# A minibinder against a YkgJ family cysteine cluster protein

The target is a YkgJ family cysteine cluster protein from a Candidatus Woesearchaeota archaeon.

Target sequence: MTEKFTKEESLNQYLECEKLLGILFEKSKFCYTECVSKLISRYPTTQPGNVGCCHNNFYISTDKGTSFLDKERERIYGHLKRNNEIINEMKKICDYHSEKGCLTTTHKSPKCVSFICSSYENYLFKKYGIIYSSNEIKKTLLEILSGKISLEEIKTFQDELINDISLIEKITTIK

Starting binder: GLRERLRRFVSRLGSDKFRLRARLGPDPDDPERFHVEVFVHDGDRDRDRDFDFYVTEDEFDLALARLERRILR

Every structure and binding effect described here was predicted by computation, not measured.

## The third strand and nearby loops

The first mutant put alanine in place of the binder's Gly43, and it ranked better. Neither residue held a steady target contact, and the binder's Asp50 lost its hydrogen bond to target Asn135, so the contacts did not explain the gain. This became the current lead.

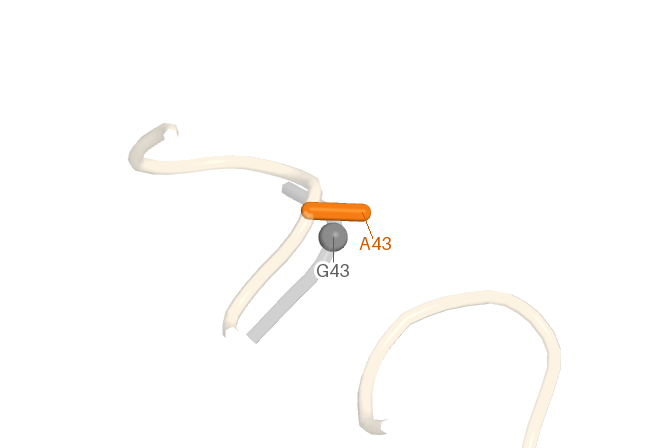
Alanine in place of Gly43, with the old side chain gray and the new orange; target residues, blue in the close-ups, are too distant to appear here. These views use one predicted model apiece and draw its polar contacts as dashes; the text follows the consensus of the predictions, so the two can differ.

With arginine in place of Tyr54, on the binder's third strand, computed binding went down. Tyrosine had rested against target Ser118 and Glu121 and made a backbone hydrogen bond to Asn122. Arginine traded these for a salt bridge to Glu121, while the binder's Asp27 and Arg33 lost hydrogen bonds to target Ser118 and Ser119, respectively.

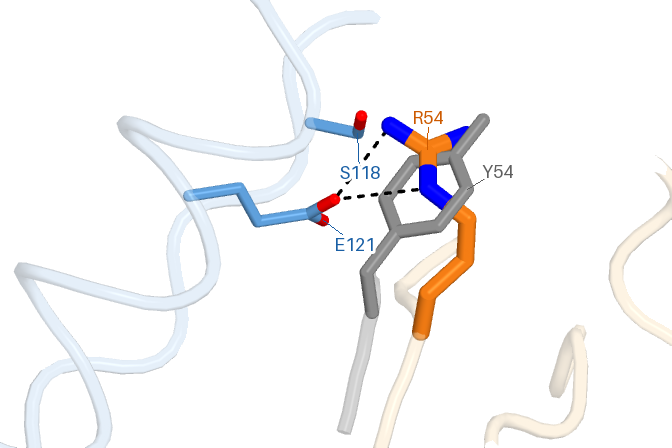
Arginine in place of Tyr54, beside target Ser118 and Glu121.

Next came alanine in place of Glu4, isoleucine in place of Asp50 and serine in place of Thr56, which together ranked far worse. Positions 4 and 56 had little or no target contact. On the strand, Asp50 had made backbone hydrogen bonds with target Ser133 and Glu136, which isoleucine only grazed. Strand pairing may have suffered, though no swap was isolated.

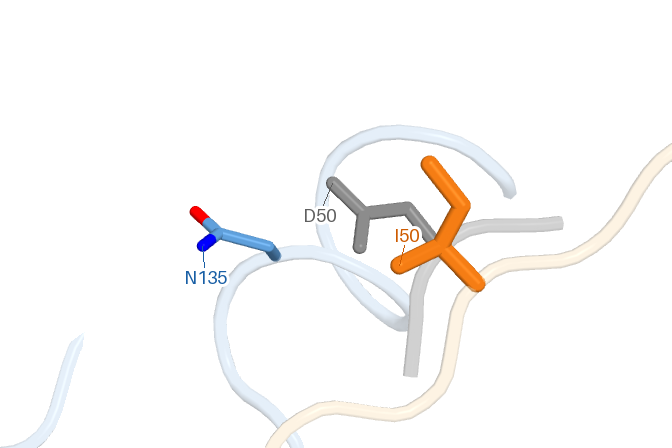
Isoleucine in place of Asp50, near target Asn135.

Isoleucine in place of Asp50, now with serine in place of Gly1 and arginine in place of Asp44, ranked worse. Positions 1 and 44 stayed clear of the target. Isoleucine lay against target Asn135, but the backbone bonds were again missing.

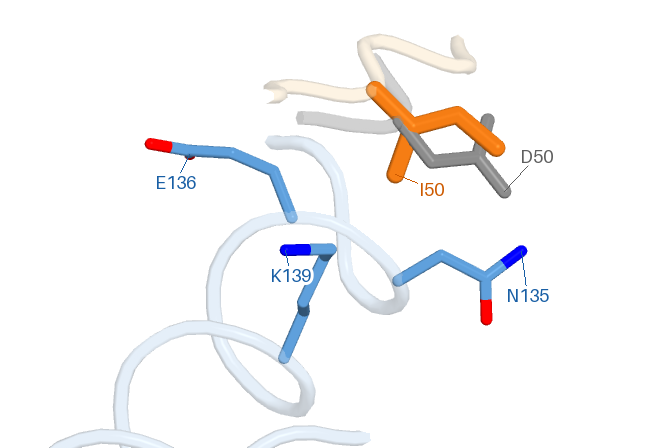
Isoleucine in place of Asp50, with target Asn135, Glu136 and Lys139.

Two loop swaps, arginine in place of Lys17 and valine in place of Arg45, sent computed binding up. Position 17 made no steady target contact. Valine kept Arg45's packing against target Glu153 but gave up the salt bridge, which therefore seemed dispensable. Why the pair helped was unclear, but it became the current lead.

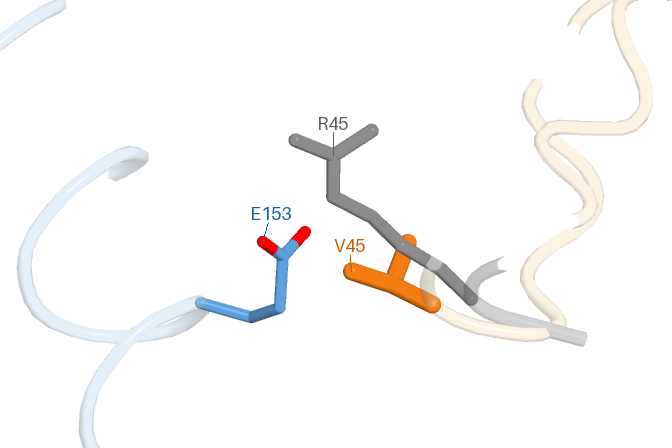
Valine in place of Arg45, next to target Glu153.

Combining isoleucine in place of Asp50 with arginine in place of Tyr54 left the ranking about level. Position 50 again lost its backbone bonds, while Arg54 met target Glu121 through both a salt bridge and a backbone hydrogen bond. Those bonds, and a new one from the binder's Arg73 to target Thr156, may have offset the losses. The current lead stayed.

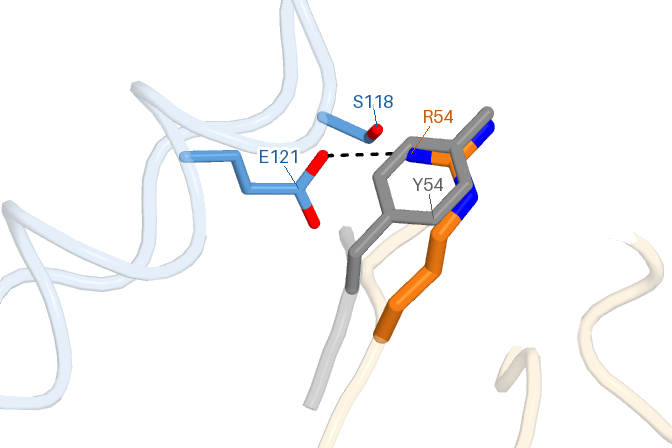
Arginine in place of Tyr54, alongside target Ser118 and Glu121.

## The loop near target Ser118 and its strand neighbours

Lysine in place of Arg33 and methionine in place of Arg49 ranked far worse. From its loop, Arg33 had hydrogen-bonded to target Ser118 and Ser119; from the strand, Arg49 had formed salt bridges with target Glu136 and Glu160. Lysine offers fewer hydrogen-bond donors and methionine no charge. Either might have mattered, but the mutant could not be placed reliably on the target.

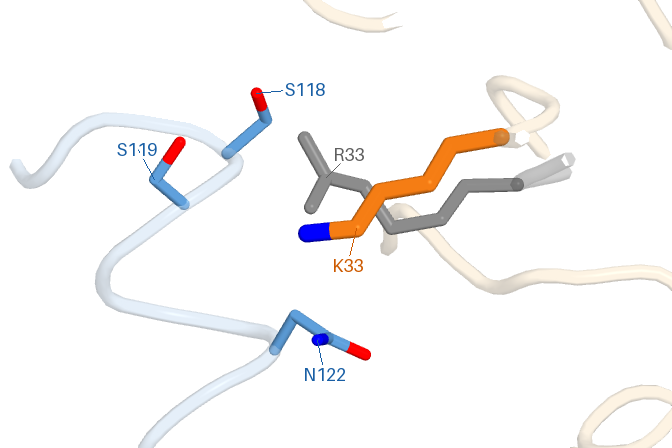
Lysine in place of Arg33, with target Ser118, Ser119 and Asn122.

Computed binding fell with threonine in place of Arg33 and histidine in place of Asp50. The short threonine no longer reached the target. Histidine kept the backbone bond to target Glu136 and leaned against Asn135, but lost the bond to Ser133. The binder's Asp48 also lost its backbone bond to target Lys139.

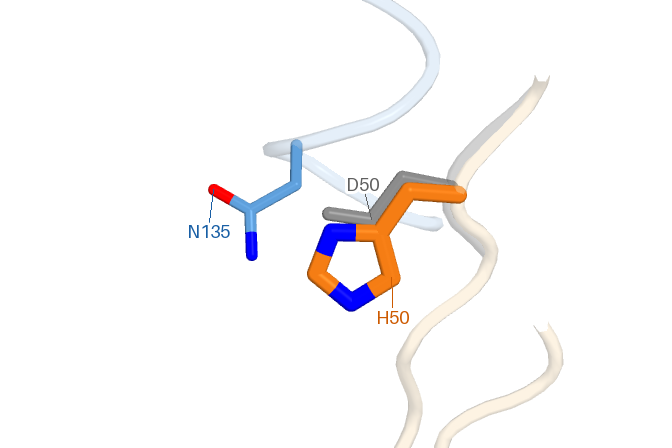
Histidine in place of Asp50, beside target Asn135.

## The second helix and the adjoining strand

A single swap, leucine in place of Ala63, ranked far worse. On the binder's second helix, alanine had sat against target Phe125; with leucine, no dependable bound arrangement emerged. The likely reading was that this spot had room only for a small side chain.

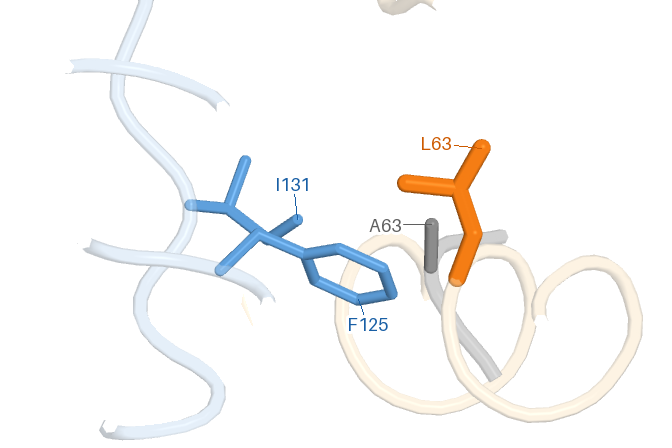
Leucine in place of Ala63, with target Phe125 and Ile131.

The next mutant carried arginine in place of Asp44, arginine in place of Tyr54 and alanine in place of Arg66, and computed binding went up. Arg44 gained a salt bridge to target Glu152, Arg54 engaged Glu121 as before, and the binder's Asp50 paired with target Lys139. Alanine gave up Arg66's backbone-directed bond to target Gly129 and most of its contact with Ile131. Better charge matching plausibly helped, yet both new arginines had appeared in poorer mutants, so the credit belonged to the combination. It became the current lead.

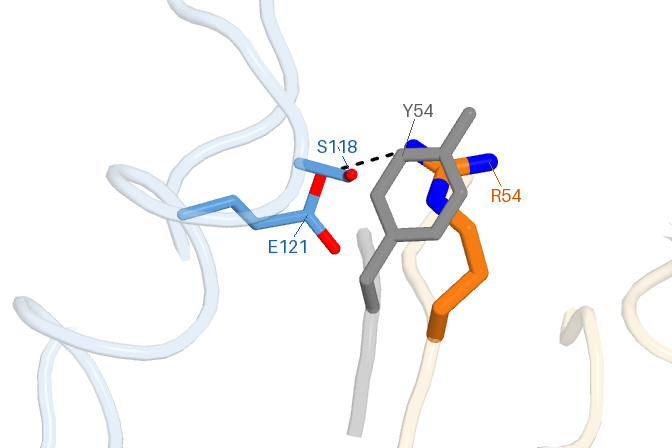
Arginine in place of Tyr54, shown with target Ser118 and Glu121.

Methionine in place of Phe51, glutamine in place of Arg54 and isoleucine in place of Arg70 drove computed binding sharply down. Phe51 had lain against target Glu136, and Arg54 had paired with Glu121. The helix's Arg70 had bonded to the backbone of target Ile131 and bridged to Glu160 and Asp164, which isoleucine's side chain cannot do. The mutant's placement was too uncertain to apportion blame.

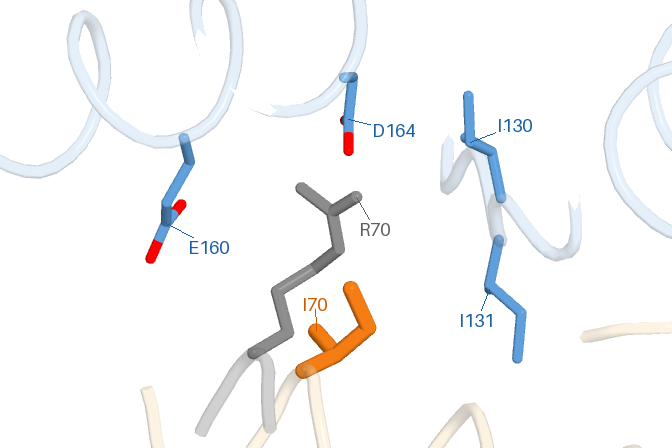
Isoleucine in place of Arg70, with target Ile130, Ile131, Glu160 and Asp164.

## Along the third strand

Histidine in place of Arg54 ranked about the same. It kept the backbone bond to target Glu121 and replaced the salt bridge with a hydrogen bond, suggesting that a full positive charge was unnecessary. The current lead kept arginine.

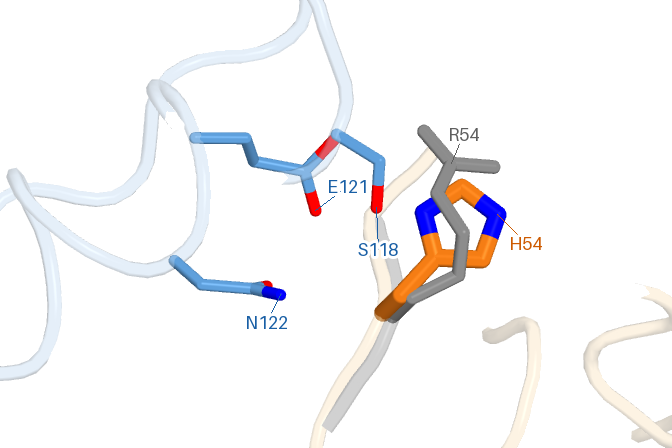
Histidine in place of Arg54, with target Ser118, Glu121 and Asn122.

A mutant with threonine in place of Val45 and tyrosine in place of Arg54 ranked worse. Threonine touched target Glu153 as valine had. Tyrosine recovered its contacts with target Ser118 and Asn122 but dropped the bonds to Glu121. Since tyrosine had beaten arginine earlier, either the preference depended on the surrounding sequence or threonine carried the cost.

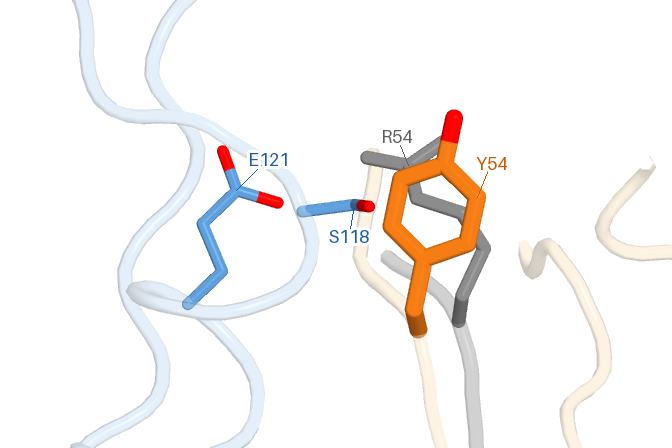
Tyrosine in place of Arg54, near target Ser118 and Glu121.

With lysine in place of Phe53, computed binding dropped steeply. Phenylalanine had nestled against target Ile131. Lysine still touched it, reached Phe125 and added a salt bridge to Glu121, while the binder's Arg70 lost its bridge to target Glu160. Putting a charge into this greasy patch probably cost more than the new pairing returned.

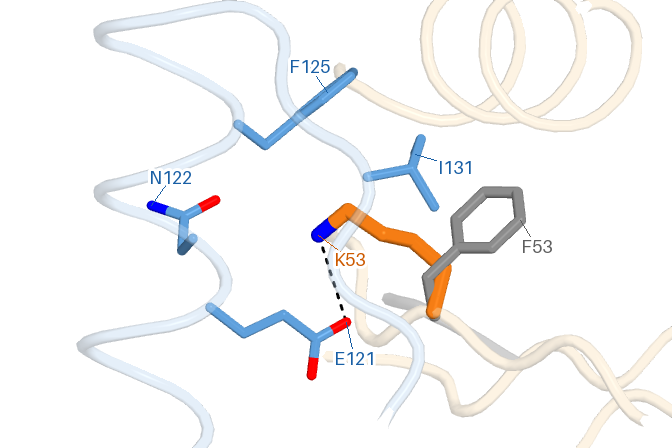
Lysine in place of Phe53, among target Glu121, Asn122, Phe125 and Ile131.

Threonine in place of Arg44, tyrosine in place of Arg47 and tyrosine in place of Phe51 ranked far worse. Arg44 had paired with target Glu152, while Arg47 had bonded to Thr140, bridged to Glu143 and Glu153, and touched Ile149. No credible complex was predicted. Losing charge beside this acidic patch was a plausible cause, though the added hydroxyl at position 51 could also have contributed.

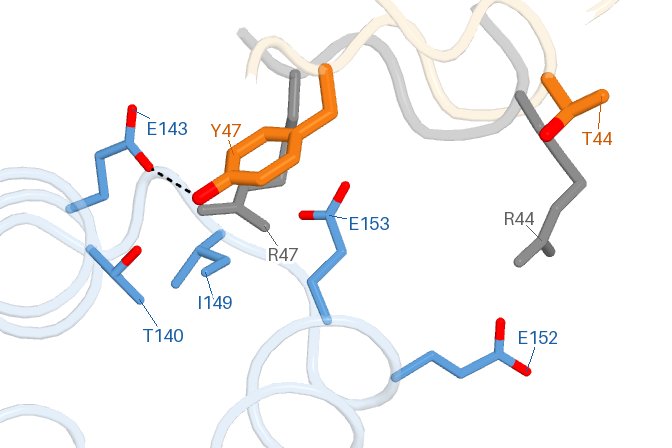
Tyrosine in place of Arg47 and threonine in place of Arg44, with target Thr140, Glu143, Ile149, Glu152 and Glu153.

## What this target wants

The best design overall carried Arg17, Ala43, Arg44, Val45, Arg54 and Ala66. It ranked far better than the start, with a confidently predicted interface.

Final binder: GLRERLRRFVSRLGSDRFRLRARLGPDPDDPERFHVEVFVHDARVDRDRDFDFRVTEDEFDLALAALERRILR

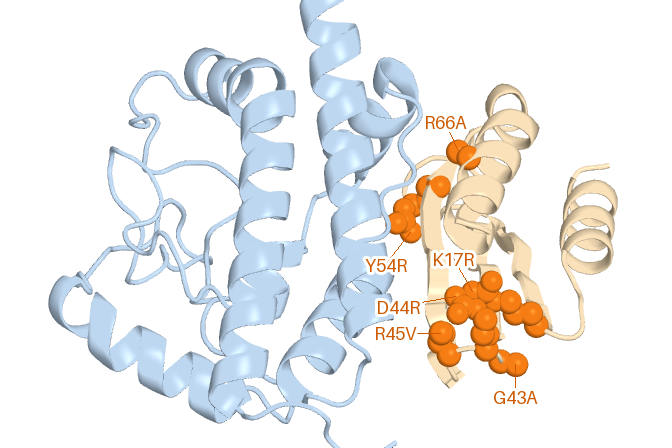
The final complex, target pale blue and binder pale orange, with side chains that differ from the start as orange spheres.

The predictions favor a binder strand whose backbone hydrogen-bonds to the target, with Asp48 meeting target Lys139 and Asp52 meeting Ser133. They favor binder arginines at 44, 47, 49 and 70 facing the target's acidic residues, along with Arg33 near target Asn122, Asp50 opposite Lys139 and Phe51 against Glu136, although these were tested only in combinations or not at all. At binder position 54, arginine or histidine suited target Glu121 in the final background.

The clearest predicted preferences lie at the target's hydrophobic patch: a nonpolar side chain such as Phe53 against Ile131, and a small one such as Ala63 against Phe125. They argue against charge at 53, bulk at 63, and assuming that an added salt bridge will raise computed binding.